The site on isoprenyl transferase poses a mixed chemical problem: its largely helical surface sets greasy methionine, phenylalanine and alanine side chains among positively charged lysines. A binder has to cover the nonpolar patches while leaving those charges a partner or access to water.

Target sequence: MSNEKELRIERLKEEFFRLGNVPRHVAIIMDGNGRWAKARGLSVKEGHSAGVKAAKAVVKLAREAGVEVLTLYTFSVQNWKRPQFEIGALMKLLSDSAFGEVDELVREGVKVRVSGDLAGLPFAQRKALNMVISRTSAGDKLVLNLALNYGAREEILRATRRIAERASKGELTPKDIDESLFDENLYTAGLPDPDLLIRTSGELRVSNFLLWQIAYAEFYISELLWPDFDSEEFYRALVEFGKRDRRFGGREE

Starting minibinder, 91 residues: SLSLKTVDTILIWEVVAFTSDYNLLEGASEEELEEQIKINKRLLKKLKKLLKMYEKQYGKENDDYQGWQKVADDLKVMLDELIAMYEEARS

Structure prediction before any mutation:
């Protein structure tokens, strides 16, 4: 890392902390591993490995910045339409990030949580993930929320069915249905909504990610491919967030 | 001796790693395929032992027994595929 880059990072950190507007919940769509590898003549596997390194770094950066919740869009319901080898690479990413480094997550005070359909994952992967959740349950420095086998439209339908079942049993009436009740029926129940949504690869779209929860989020679109996303870019996103005026005060701290 | 919980935990990680590598085998060398065959066979032996432990302690109707049985069935299919790929790579 050059002296100029280190100085830019330090200035960004100083500005971020001076602004004092820390996002409580940062959500990231980690896009561009394949393009990153192709541009370098590398395999799909090498691109995903580089993406894992970037994800690990961002977990540490979020904890150090004082972020309460970090959500990573790691595996969507749409991934089952990809070639089998790309699905394998995504499952390897899960293994290398969450499953293989459980002791470090515990030491760092990271609590792992999942948004998505765990029952739809293969048996061994589901058991491994449940073990990581259990082992990290006492973490108090950062909630790492992994969006696995996740789709926001599917989540909304699931919440709707759960509410409808309770109404059919007489446990609630239509007038009882408000934002709070709806939030309780989402995978993200108990978490604050995202304040900041980051997407890499210059793509301006949400891709079925947290559709209900991002209603008031600030968006940061990075031109970097995910493996190139580093501390400088992370703090640029945080500084940008800290400067923005959040007019809809229901999410203010 | 190792408890059921300990054997279960170890095998979880080994199966996750194998399945992840198996899904990435497009264009694999003869040596990579041979190694994956060895790993699969080793996992099947360990899984057979784990299934006997579950059956003795909880019976075959236990959800984890049934889940691990499905994994064993899948590993057998993968083993047949690996052997076929290995034989084709050598010919």
């Amino acid at each position: 890392m050059s002296n100029e880059k280190e100085l830019r990072i330090e200035r960004l950190k100083e500005e971020f902390f001076r602004l004092g507007n820390v996002p409580r919940h940062v959500a990231i769509i980690m896009d561009g591993n394949g393009r990153w590898a192709k541009a370098r003549g590398l395999s799909v596997k090498e691109g995903h490995s580089a993406g894992v390194k970037a994800a690990k770094a961002v977990v540490k950066l979020a904890r150090e910045a004082g972020v309460e919740v970090l959500t990573l869009y790691t595996f969507s319901v749409q991934n089952w339409k990809r070639p089998q080898f790309e699905i394998g690479a995504l499952m390897k990413l899960l293994s290398d990030s969450a499953f293989g480094e459980v002791d470090e997550l515990v030491r760092e005070g990271v609590k792992v949580r999942v948004s998505g359909d765990l029952a739809g994952l293969p048996f061994a992967q589901r058991k491994a993930l449940n073990m990581v959740i259990s082992r990290t349950s006492a973490g108090d420095k950062l909630v790492l929320n992994l969006a696995l086998n996740y789709g926001a439209r599917e989540e909304i339908l699931r919440a709707t069915r759960r509410i409808a079942e309770r109404a059919s049993k007489g446990e609630l009436t239509p007038k009882d249905i408000d934002e709070s009740l709806f939030d309780e029926n989402l995978y993200t129940a108990g978490l604050p909504d995202p304040d900041l949504l980051i997407r890499t690869s210059g793509e301006l779209r949400v891709s079925n990610f947290l559709l209900w929860q991002i209603a008031y989020a600030e968006f940061y679109i990075s031109e970097l491919l995910w493996p190139d996303f580093d501390s400088e870019e992370f703090y640029r996103a945080l500084v940008e967030f800290g400067k923005r005026d959040r007019r809809f005060g229901g999410r203010e701290e | 001796s190792l408890s059921l919980k300990t054997v279960d935990t170890i095998l979880i990680w080994e199966v996750v790693a194998f399945t992840s590598d198996y899904n990435l085998l497009e264009g694999a060398s003869e040596e990579e395929l041979e190694e994956q065959i060895k790993i699969n066979k080793r996992l099947l032996k360990k899984l057979k032992k784990l299934l006997k432990m579950y059956e003795k302690q909880y019976g075959k109707e236990n959800d984890d027994y049934q889940g691990w049985q499905k994994v064993a069935d899948d590993l057998k299919v993968m083993l047949d595929e690996l052997i076929a790929m290995y034989e084709e790579a050598r010919s």

Every structure and every verdict on binding here comes from computation, not from measurement.

In the starting model, the binder's first helix lies along target Ala124, Ala128 and Met131 and reaches as far as target Lys45 and Phe85. Its third helix covers target Phe123. Each candidate makes one swap in the baseline, the best design so far.

## Candidate 1: L24G

L24G on the binder: predicted binding is sharply down against the baseline. Binder Leu24, on the first helix, rests against target Lys45 and Phe85, whereas glycine keeps no stable contact. The cost probably comes from lost nonpolar packing, perhaps compounded by a more flexible helix. Leu24 stays.

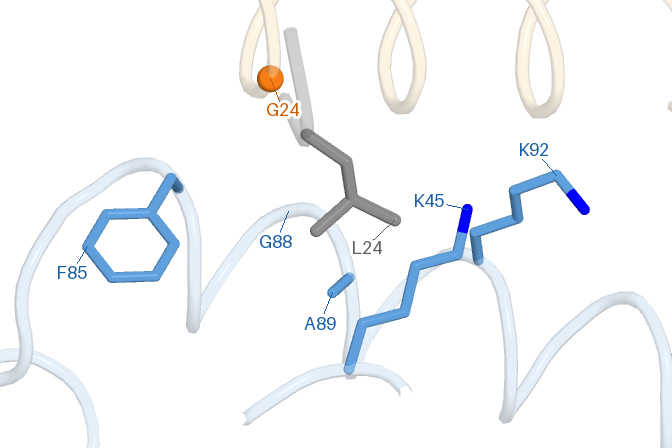
L24G, with the old side chain in gray, the new residue in orange, and target residues including Lys45, Phe85 and Lys92 in blue. The close-ups each come from a single predicted structure, whose polar contacts are dashed; some don't hold up in repeat predictions, and the text doesn't count them.

## Candidate 2: W13Y

For predicted binding to the target, W13Y is very harmful. Binder Trp13, on the first helix, spreads across target Ala128, Met131 and Val132. With tyrosine, the binder cannot be placed reliably, so there are no new contacts to read. A smaller ring tipped with a hydroxyl may cover this greasy patch poorly. The swap is dropped.

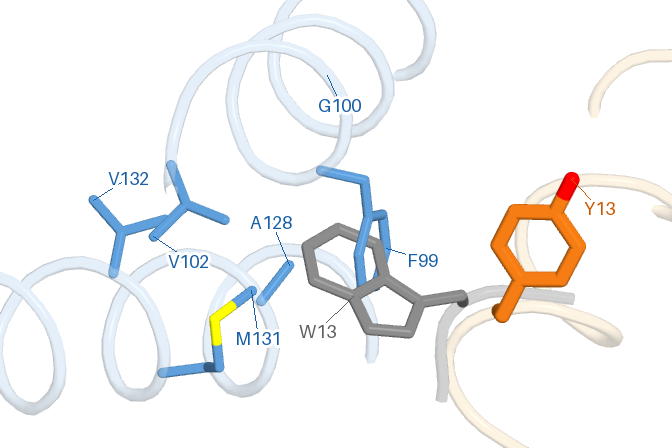
W13Y beside target Phe99, Ala128, Met131 and Val132.

## Candidate 3: G67L

With G67L, modelled binding weakens greatly. Binder Gly67, on the third helix, only grazes target Phe123, while leucine packs against the ring. That added contact does not explain the loss. One possibility is that glycine leaves room for the helix to settle closely around Phe123. The baseline keeps Gly67.

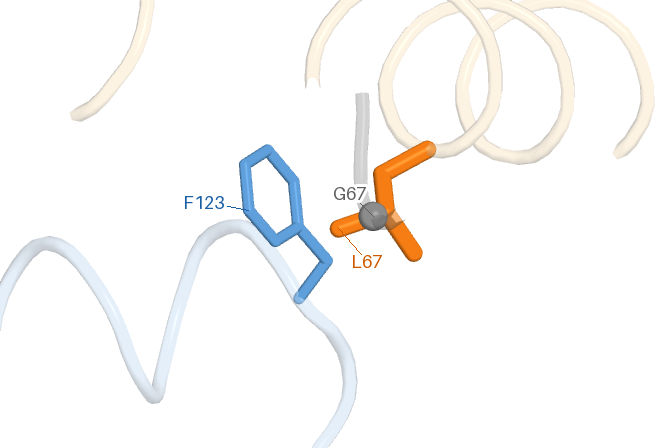
G67L next to target Phe123.

## Candidate 4: S20L

All told, the S20L variant is predicted to bind about as well as the baseline. Binder Ser20, on the first helix, contacts target Lys92, and leucine extends this to target Gly88. Nearby, binder Asp21 gains a salt bridge to target Lys45, and binder Leu24 picks up target His48. The broader contact brings no clear benefit, so serine remains.

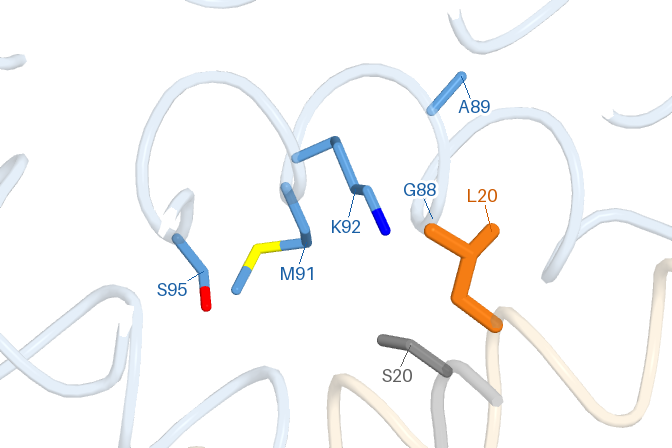
S20L among target Gly88, Met91, Lys92 and Ser95.

## Candidate 5: V16G

With V16G, the binder is expected to hold the target far less firmly. Binder Val16 sits midway along the first helix's binding face, against target Ala124 and Gln125. The glycine variant yields no trustworthy bound arrangement. Removing the side chain plausibly leaves a central hollow and loosens the helix. Val16 is retained.

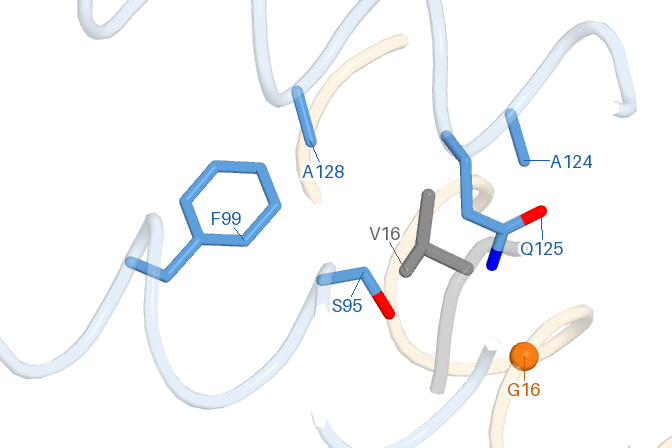
V16G facing target Phe99, Ala124, Gln125 and Ala128.

## Candidate 6: L24V

Should the binder carry L24V, its predicted affinity falls. Where binder Leu24 packs against target Lys45 and Phe85, the shorter valine only brushes target Lys45 and Lys92. The loss is milder than with glycine, and together these swaps suggest that the position needs reach as well as nonpolar character. The baseline is unchanged.

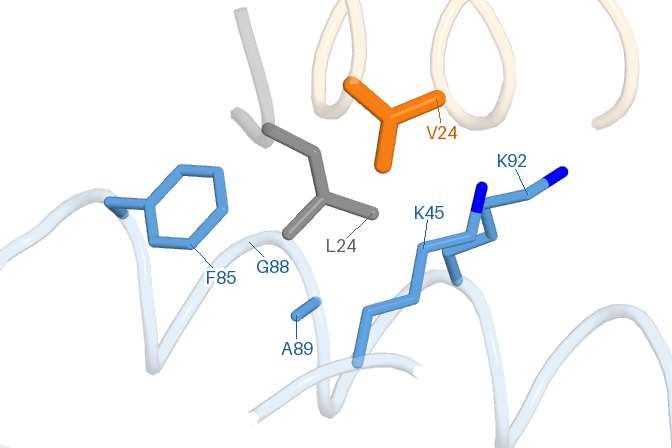
L24V near target Lys45, Phe85 and Lys92.

## Candidate 7: W68Y

W68Y on the binder: computed binding is far below the baseline. Binder Trp68, on the third helix, leans on target Phe123, and tyrosine does too. On the first helix, however, binder Ile12 shifts from target Ala128 to Ala124, and binder Val15 loses target Ala124. The larger indole may help seat both helices in a way that tyrosine cannot. Trp68 stays.

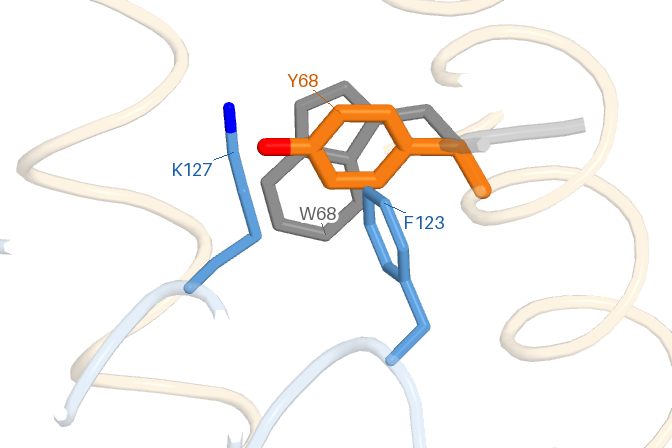
W68Y with target Phe123 and Lys127.

## Candidate 8: V71F

For modelled binding, V71F is severely damaging. Binder Val71, a turn further along the third helix, also meets target Phe123. Phenylalanine might seem a natural partner for that ring, but no dependable pose emerges. Crowding is a reasonable guess, as with leucine at binder position 67. The swap is set aside.

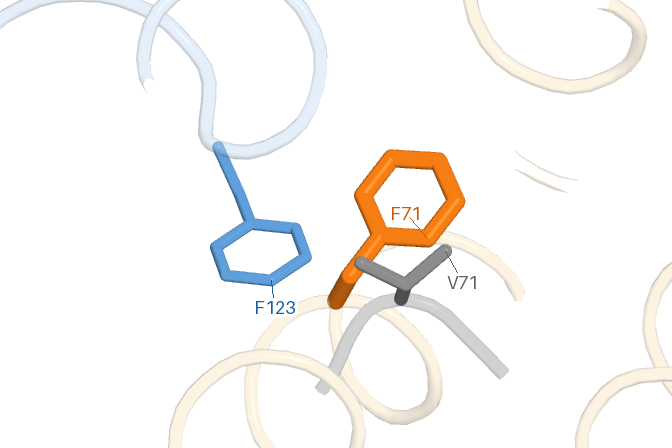
V71F alongside target Phe123.

## Candidate 9: S20T

With S20T, predicted binding improves. Binder Thr20 keeps serine's contact with target Lys92 and adds target Gly88. Leucine also reaches Gly88 without benefit, so that contact alone is an unlikely cause. Threonine's compact shape, branched at the beta carbon, may fit better against the shallow surface that a glycine offers. S20T enters the baseline.

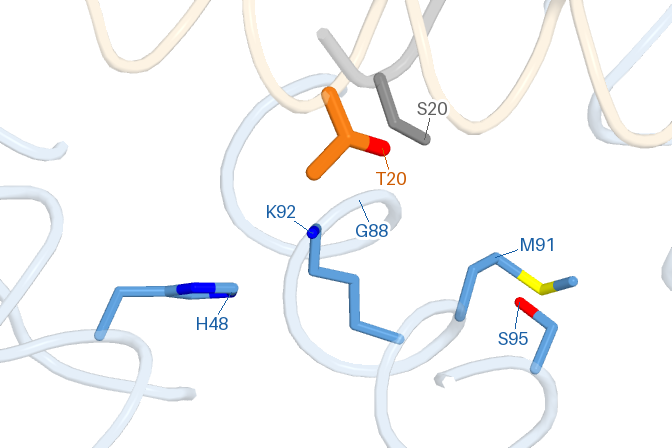
S20T amid target His48, Gly88, Met91 and Lys92.

## Candidate 10: I12T

All told, the I12T variant is computed to bind the target more strongly. In the current baseline, binder Ile12 on the first helix touches target Lys127 and Ala128. Threonine keeps these and adds target Ala124, while binder Trp68 gains contact with target Lys127. A smaller, more polar side chain may sit more comfortably between the alanines and the charged lysine. The baseline becomes S20T+I12T.

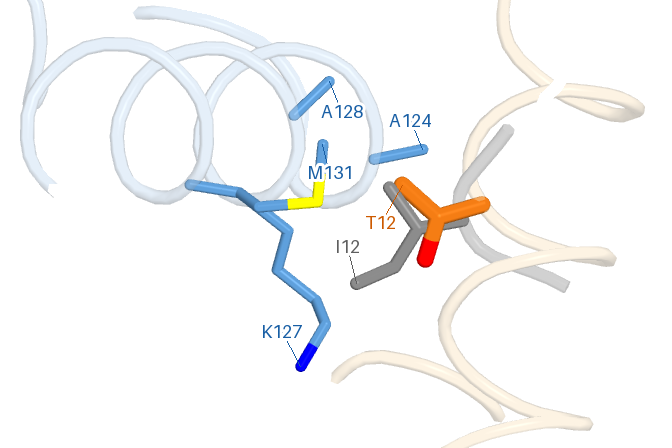
I12T against target Ala124, Lys127, Ala128 and Met131.

## Candidate 11: D8P

With D8P, the binder's predicted grip on the target is much weaker. Binder Asp8, early in the first helix, forms a salt bridge with target Lys127, whereas proline merely skims target Met131. Binder Leu24 also loses target His48, and binder Asp64 loses target Phe123. Proline removes the charge and tends to distort helices, and either effect could contribute. Asp8 is kept.

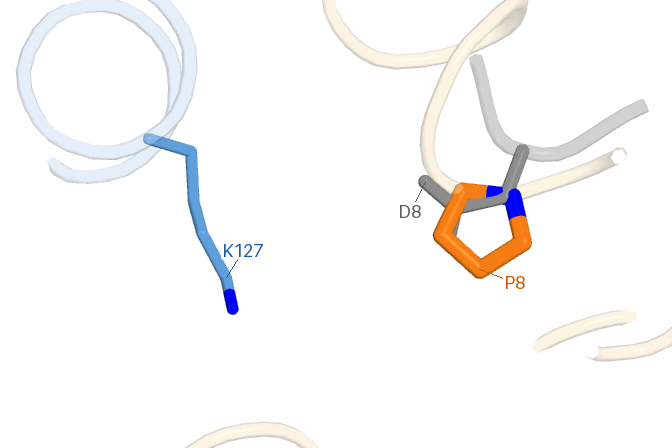
D8P opposite target Lys127.

## Candidate 12: W68I

Should the binder carry W68I, its expected affinity drops steeply. Binder Trp68 now lies against target Phe123 and Lys127, but isoleucine makes only glancing contact with the lysine. Binder Asp64 loses its packing with Phe123 and its salt bridge to Lys127, and binder Thr19 loses a hydrogen bond to target Gln125.

New contacts fail to compensate: binder Lys70 meets target Phe123, binder Val71 meets target Ala124, and binder Asp74 hydrogen-bonds to the Phe123 backbone. The pattern suggests that the third helix slips without the broad indole. The swap is not carried forward.

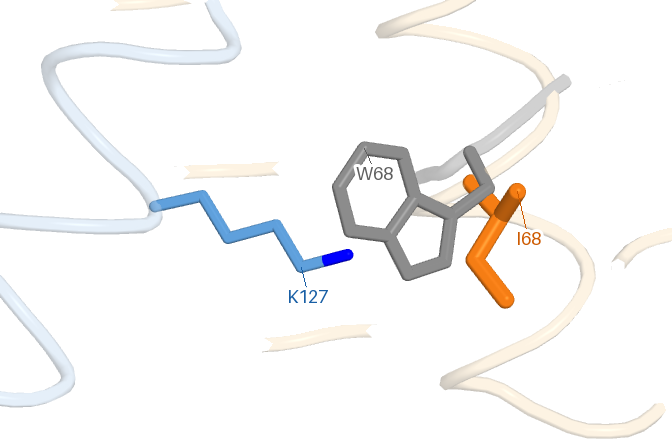
W68I by target Lys127, with the old binder superimposed on the new pose.

## Candidate 13: D8Y

D8Y on the binder: predicted binding is down relative to the baseline. Tyrosine trades the salt bridge with target Lys127 for packing against target Met131. Binder Thr20 regains target Lys92, but binder Leu24, Asp64 and Trp68 lose target His48, Phe123 and Lys127, respectively. Both replacements for Asp8 give up the charge and both fare worse, which points to the salt bridge. Proline's larger penalty may reflect added backbone strain. Aspartate remains.

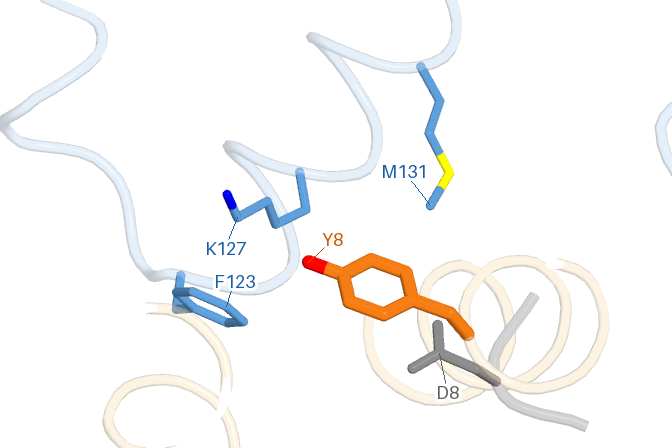
D8Y near target Phe123, Lys127 and Met131.

## Candidate 14: T20V

For computed binding, T20V is essentially inconsequential. In this baseline, binder Thr20 rests on target Gly88, while valine only lightly touches target His48 and Lys92. Valine has threonine's branched shape without its hydroxyl, so shape seems to matter more here than hydrogen bonding or any particular contact. The baseline keeps Thr20.

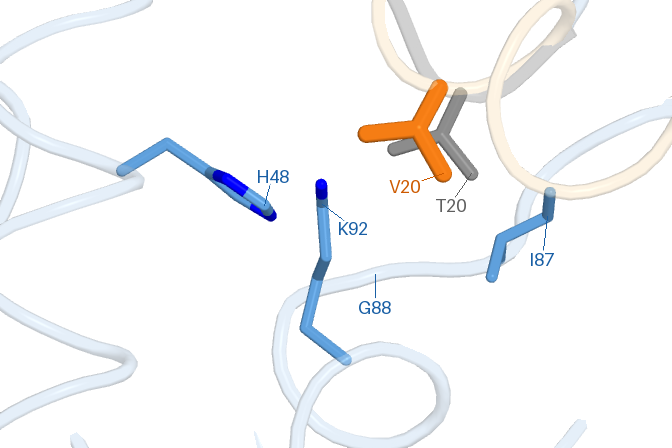
T20V among target His48, Ile87, Gly88 and Lys92.

## The final design

The best design overall is S20T+I12T. It is predicted to bind far better than the start, and its interface is modelled with confidence.

Final sequence: SLSLKTVDTILTWEVVAFTTDYNLLEGASEEELEEQIKINKRLLKKLKKLLKMYEKQYGKENDDYQGWQKVADDLKVMLDELIAMYEEARS

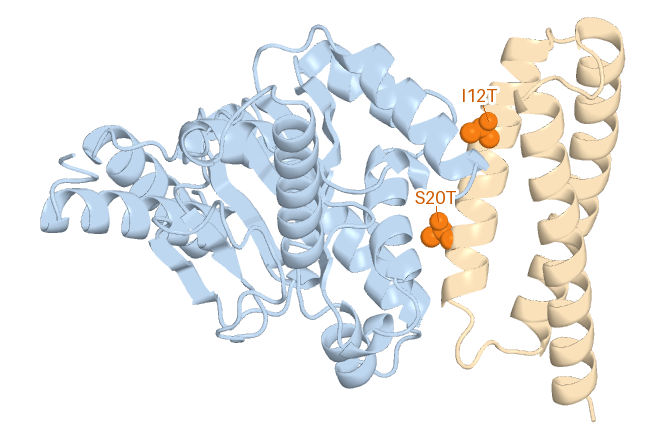
The whole final complex, with the target in pale blue, the binder in pale orange, and the changed binder side chains, Thr12 and Thr20, as orange spheres.

## What this target wants

The predictions favor a first helix with well-fitted nonpolar side chains. Binder Trp13 covers target Met91, Leu94, Ser95, Ala128 and Val132. Binder Val16 fills in against target Met91, Ala124 and Gln125, and binder Leu24 reaches target Lys45, His48 and Phe85. On the third helix, they favor a broad tryptophan at binder position 68 against target Phe123 and Lys127, flanked by small Gly67 and Val71.

Around this core, the favored design answers lysines with acids: binder Asp8 and Asp64 pair with target Lys127, and binder Asp21 with target Lys45, although only Asp8 is tested by swaps. Compact, branched side chains suit binder positions 12 and 20, with threonine favored over isoleucine at 12, and threonine or valine about equal at 20.

The predictions argue against shrinking binder Trp13, Val16, Leu24 or Trp68, even from tryptophan to tyrosine. They also disfavor added bulk at binder positions 67 and 71, and replacing the acid at position 8, especially with proline. An extra contact alone is no guarantee of better predicted binding.